# Nanobody design against D,D-heptose 1,7-bisphosphate phosphatase

The target is D,D-heptose 1,7-bisphosphate phosphatase.

Target sequence: MADKISAVFLDRDGVVNKKIEMDYVKKWDEFEFLPDAISAIKLINDKNIPVYLITNQSGIGRGKMTQKALDIVHQKMGGALAKEGAHIDEIFVCPHAPEDNCDCRKPKPGLLLQAKEKYPEIDFKNSWFIGDSQIDVEAGKAVGCRTYLLKTSESLMKVVESLNL

Starting nanobody: EVQLVESGGGVVQPGGSLRLSCVASRIDFSLSPMAWYRQTPGNQRDWLATIYTSGATRYADSVKGRFTVSRDNAKNTVYLQMNSLRPEDTALYYCRDLRLDYWGQGTLVTVSS

No experiment stands behind these structures or binding outcomes; all are computed predictions.

## The CDR loops and the surface around target Y119 and E121

The first variant makes Y52V and L98V in the starting nanobody (numbered sequentially along the chain). Binder Y52, in CDR2, lies against target P50, D89, Y119 and E121 and hydrogen-bonds to target Y52 and E121. Binder L98, in CDR3, rests on target Y119 and makes a backbone hydrogen bond to target K118. Our model suggests that the pair severely hinders recognition of the target. No reliable complex emerges, perhaps because valine has neither the reach of tyrosine's ring nor its hydroxyl. The starting design remains the parent sequence, the best so far and the basis for the next variant.

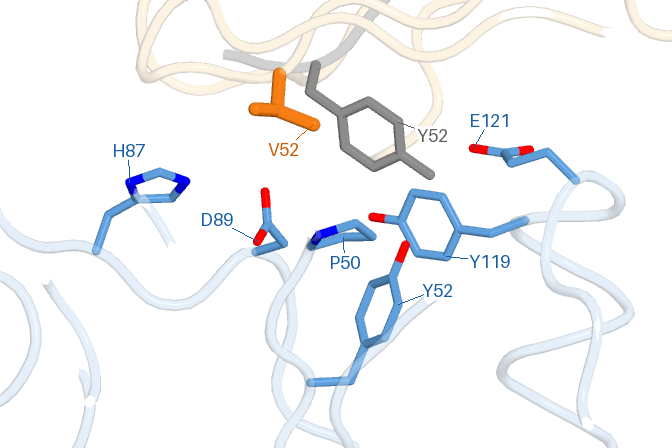
Binder Y52V near target P50, Y52, Y119 and E121, with the old side chain gray, the new one orange and target residues blue. Only one of the repeated predictions is pictured each time, with dashes for its possible hydrogen bonds; the discussion ignores those that don't recur across predictions.

L98E and R99W change the binder leucine on target Y119 and a neighboring arginine that only grazes target K118. Under these mutations, predicted affinity moves sharply downward, and neither is kept. The model cannot place the binder with confidence. A carboxylate may be costly to bury against an aromatic ring, though the bulky tryptophan could also be responsible.

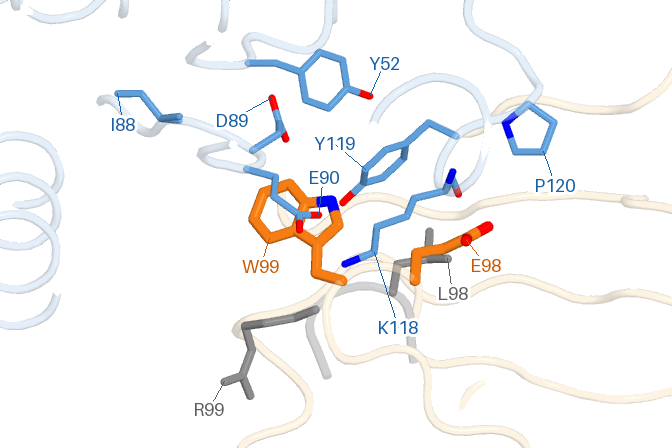
Binder L98E and R99W overlaid on the parent complex, near target D89, E90, K118 and Y119.

P33L replaces a CDR1 proline that brushes target Y119, and T53D a CDR2 threonine with no steady contact. As for this pair, the binder ends up binding far worse in the model, so the parent sequence stands. No dependable contacts are available to explain why. Losing proline may loosen CDR1, or aspartate may be repelled by nearby target D89.

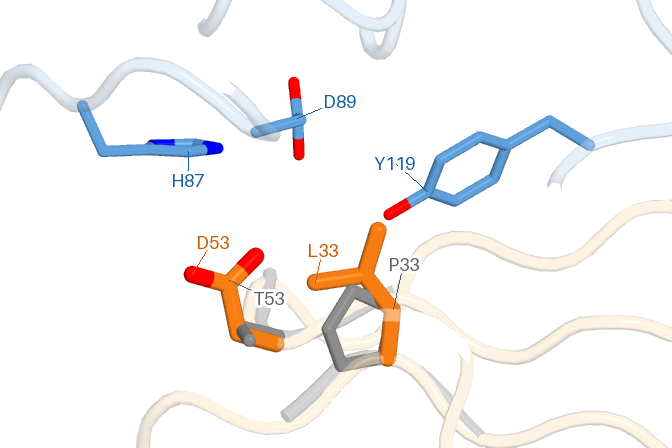
Binder P33L and T53D overlaid on the parent complex, near target H87, D89 and Y119.

T50E and S54A both fall in CDR2, where binder T50 touches and hydrogen-bonds to target E121 and binder S54 skims target H87. The model suggests that they greatly impair recognition, and both are dropped. The binding geometry becomes uncertain. A plausible cause is that glutamate puts a negative charge where target E121 had a hydrogen-bond donor.

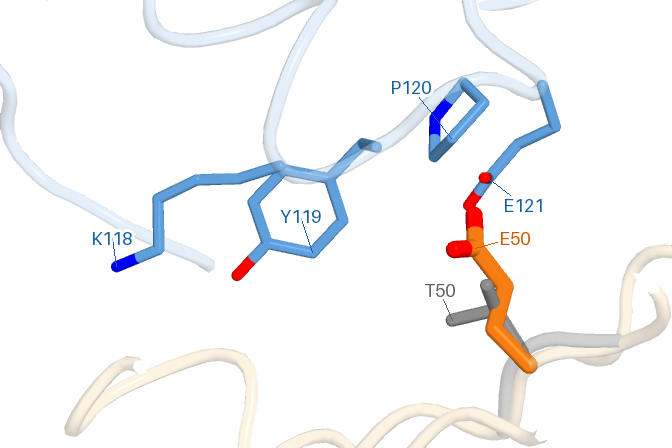
Binder T50E overlaid on the parent complex, near target Y119, P120 and E121.

## CDR2 beside target N48 and P50

R58L comes with R99Q. Binder R58, in CDR2, hydrogen-bonds to the backbone of target N48 and leans on target E121, while binder R99 has only its slight contact with target K118. Under this pair, computed affinity falls steeply, leaving the parent sequence unchanged. No trustworthy arrangement is found. Leucine's side chain cannot donate a hydrogen bond, and losing two positive charges may weaken attraction to the site's acidic residues.

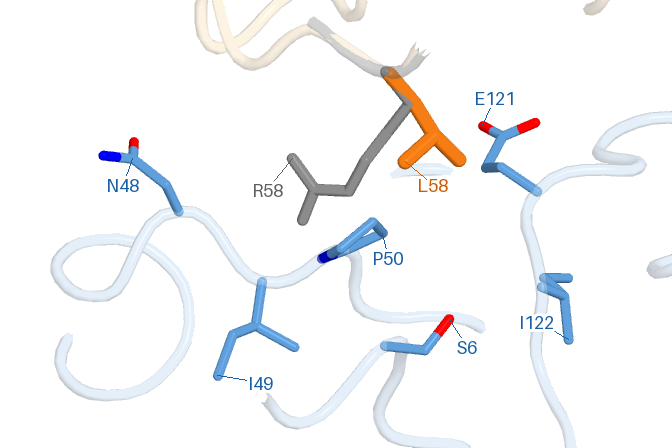
Binder R58L overlaid on the parent complex, near target N48, P50 and E121.

R58K and R99Y replace the same binder arginines, one at target N48 and E121, the other beside target K118. With these mutations, the binder is predicted to bind worse, and neither is retained. Its placement is again unsure, but the loss is smaller than in the previous variant. Lysine may preserve a useful charge without matching arginine's hydrogen-bond geometry, although the tyrosine could also account for the difference.

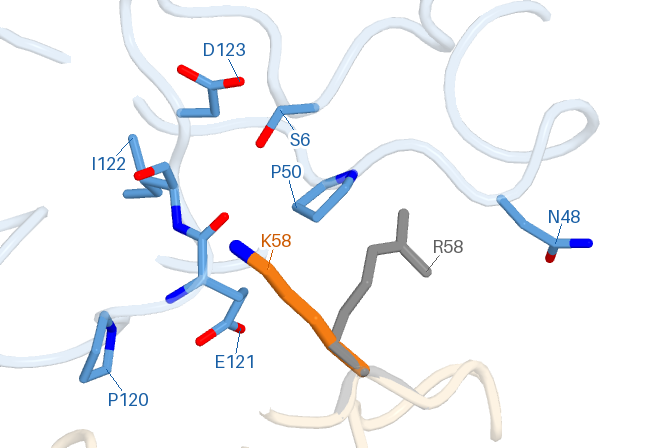
Binder R58K overlaid on the parent complex, near target N48, E121 and D123.

Y52N and T53N exchange the binder tyrosine that spans target P50, D89, Y119 and E121, along with its largely unengaged neighbor. Our model suggests a large loss of recognition, so the variant is set aside. It yields no convincing complex. Asparagine can form hydrogen bonds, but it is probably too short to reach the tyrosine's partners and offers no aromatic face.

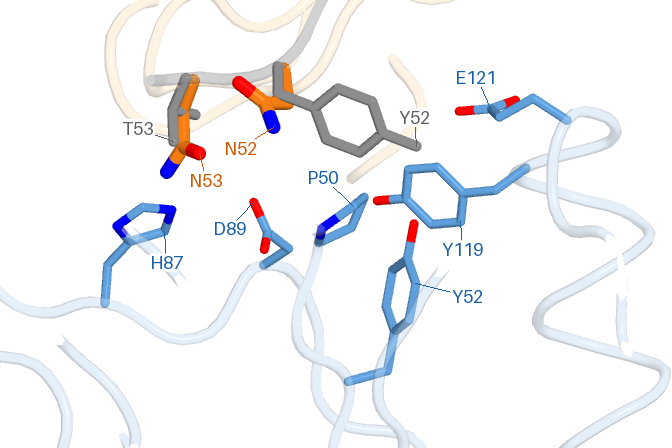
Binder Y52N and T53N overlaid on the parent complex, near target P50, Y52, D89 and E121.

R58N with R99Q returns to the binder arginines by target N48 and K118. Under these changes, modelled affinity drops far below that of the parent sequence, which stays in place. The new contacts cannot be assigned. Alongside R99Q, both leucine and asparagine fare badly at binder position 58, suggesting a need for length and charge, though the shared glutamine may contribute.

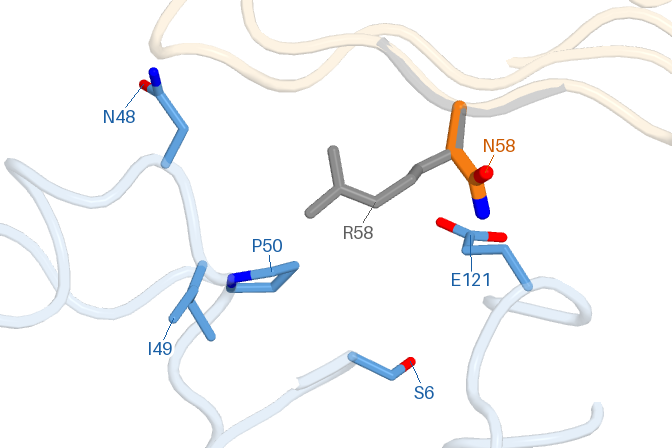
Binder R58N overlaid on the parent complex, near target N48, P50 and E121.

## CDR2 and CDR3 along target E117 to E121

T50D alters a hydrogen-bond partner of target E121, and R96K alters the CDR3 arginine that forms a salt bridge with target E117. As for this variant, it ends up with much weaker predicted binding and is discarded. The model settles on no clear binding mode. Both acids tried at binder position 50 accompany large losses, consistent with repulsion from target E121, but neither is tested alone.

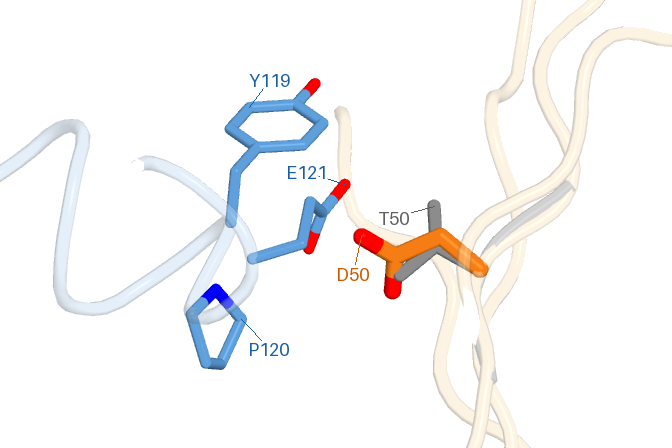
Binder T50D overlaid on the parent complex, near target Y119, P120 and E121.

Y52G and L98A shrink two binder residues that both lie against target Y119. The model indicates that this strongly hinders recognition, and the parent sequence carries on. No well-defined interface results. Removing so much side chain probably leaves the target's surface poorly covered, and glycine may also make CDR2 more flexible.

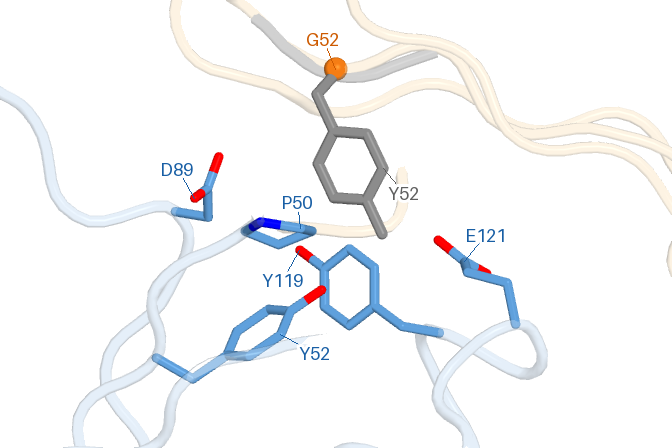
Binder Y52G overlaid on the parent complex, near target P50, Y52, Y119 and E121.

R96A and L98D replace the binder's salt-bridge partner for target E117 and its leucine at target K118 and Y119. Under this combination, expected affinity moves a long way down, and neither mutation is adopted. The complex cannot be modelled reliably. Alanine cannot form the salt bridge, and aspartate, like glutamate earlier, may be poorly suited to the ring of target Y119.

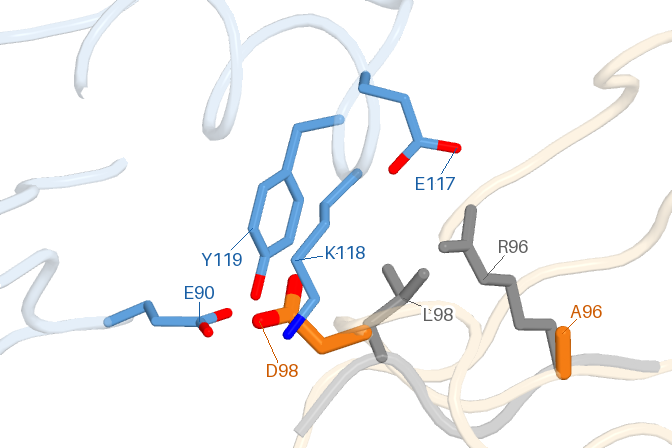
Binder R96A and L98D overlaid on the parent complex, near target E117, K118 and Y119.

S32R changes a CDR1 serine with no lasting target contact, while L98P changes the leucine that touches target Y119 and bonds through its backbone to target K118. With this pair, the binder ends up binding far better in the prediction, and the variant becomes the parent sequence.

Binder R32 makes no steady contact either. Binder P98 stays against target Y119 but has no backbone NH to donate. The backbone hydrogen bond to target K118 now comes from binder R99, which also settles against target E90. Proline may stiffen CDR3 in a shape that positions its neighbor well, although a contribution from S32R cannot be excluded.

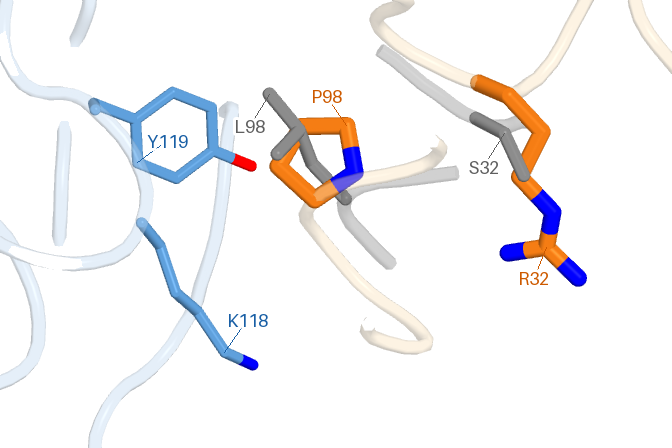
Binder L98P and S32R, with target K118 and Y119.

In this new parent sequence, R58I and R96W replace the arginines that bond to the backbone of target N48 and pair with target E117. Our model suggests that recognition suffers heavily, so both arginines stay. The variant has no credible docked structure. The likely reason is that these uncharged, largely hydrophobic side chains cannot reproduce the arginines' polar interactions.

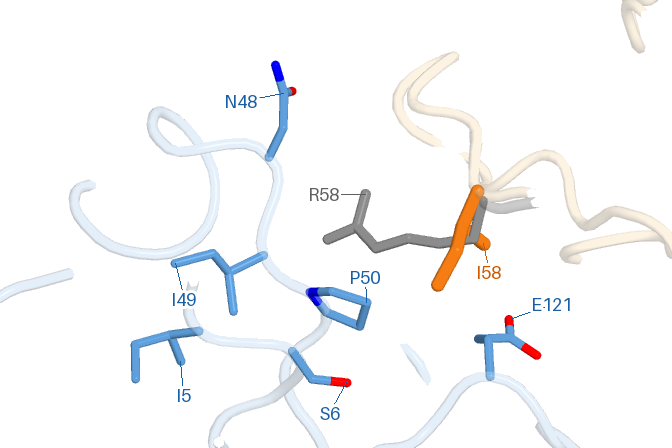
Binder R58I overlaid on the parent complex, near target N48, P50 and E121.

## The loops near target H87, E90 and K118

T53I changes a binder threonine now lightly touching target H87 and D89, and P98L restores leucine where proline meets target Y119. Under these mutations, predicted affinity declines sharply, and the parent sequence is retained. Binder I53 rests against target H87, while binder L98 touches target Y119 and regains its backbone bond to target K118. Binder R99 gains a hydrogen bond to the backbone of target D89 but loses contact with target E90. This supports the idea that proline positions its neighbor, though T53I may share in the loss.

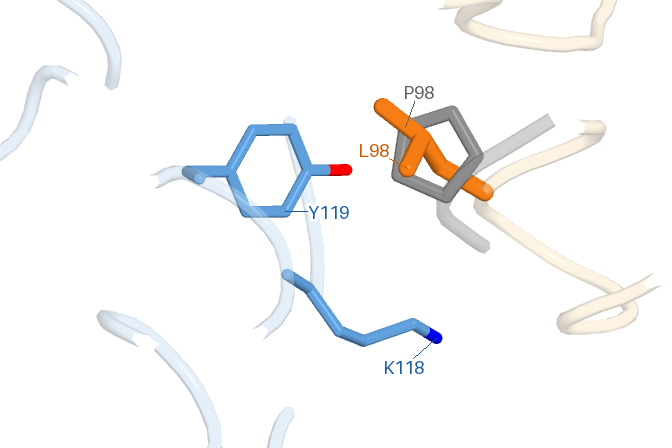
Binder P98L, with target K118 and Y119.

R99K replaces the binder arginine that contacts target E90 and bonds through its backbone to target K118, and L100Y replaces a binder leucine with no stable contact. As for this pair, the binder ends up binding better in the model, and both mutations are carried forward. Binder K99 keeps the same interactions and positive charge, while binder Y100 finds no steady partner. The contacts do not explain the gain or show which mutation supplies it.

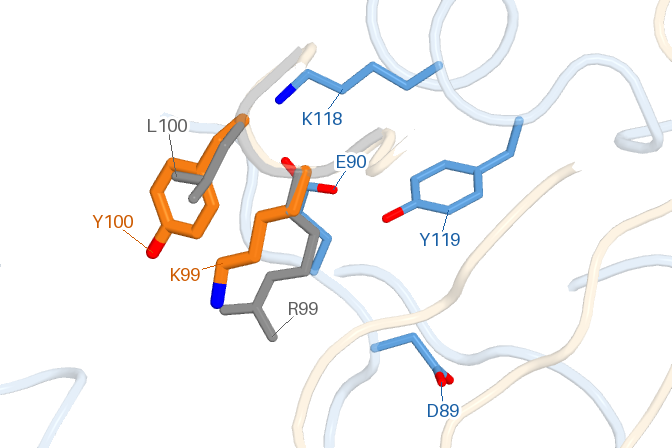
Binder R99K and L100Y, with target D89, E90, K118 and Y119.

## The whole interface

The best design overall carries S32R, L98P, R99K and L100Y. It is predicted to bind far better than the starting nanobody, and its interface is modelled with confidence.

Final sequence: EVQLVESGGGVVQPGGSLRLSCVASRIDFSLRPMAWYRQTPGNQRDWLATIYTSGATRYADSVKGRFTVSRDNAKNTVYLQMNSLRPEDTALYYCRDPKYDYWGQGTLVTVSS

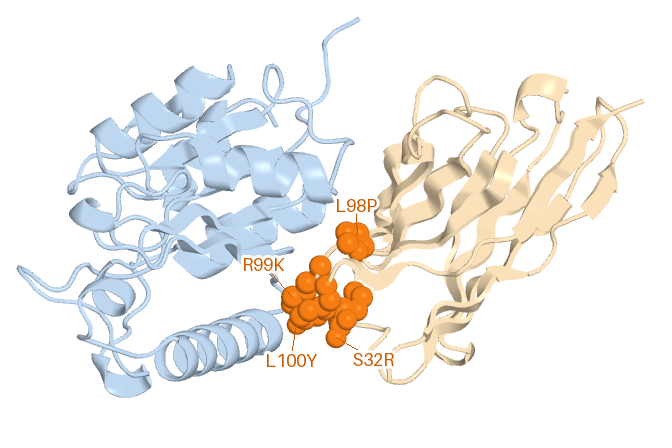
The final complex, with the target pale blue, the binder pale orange and side chains that differ from the start as orange spheres.

The predictions favor a binder that surrounds target E121 with hydrogen-bond donors and aromatic surface. Binder T50 and Y52 offer it hydroxyls, and framework W47 covers it and target P120. Binder Y52 also reaches target P50, Y52 and Y119. At target N48, binder A56 provides a small nonpolar contact and the long, positive binder R58 bonds to the backbone, despite sitting near the like charge of target K4.

In CDR3, the predictions favor arginine at 96 for target E117, proline at 98 against target K118 and Y119, and a positive side chain at 99 beside target E90. Binder P33 adds cover for target Y119 from CDR1. Binder R32 and Y100 belong to the best design but have no clear contact role.

Every variant pairs two mutations, so lessons about single positions remain inferences. Within that limit, the predictions argue against acids at binder positions 50 and 98, smaller nonaromatic residues at 52, replacing the arginines at 58 and 96, and giving up the prolines at 33 and 98.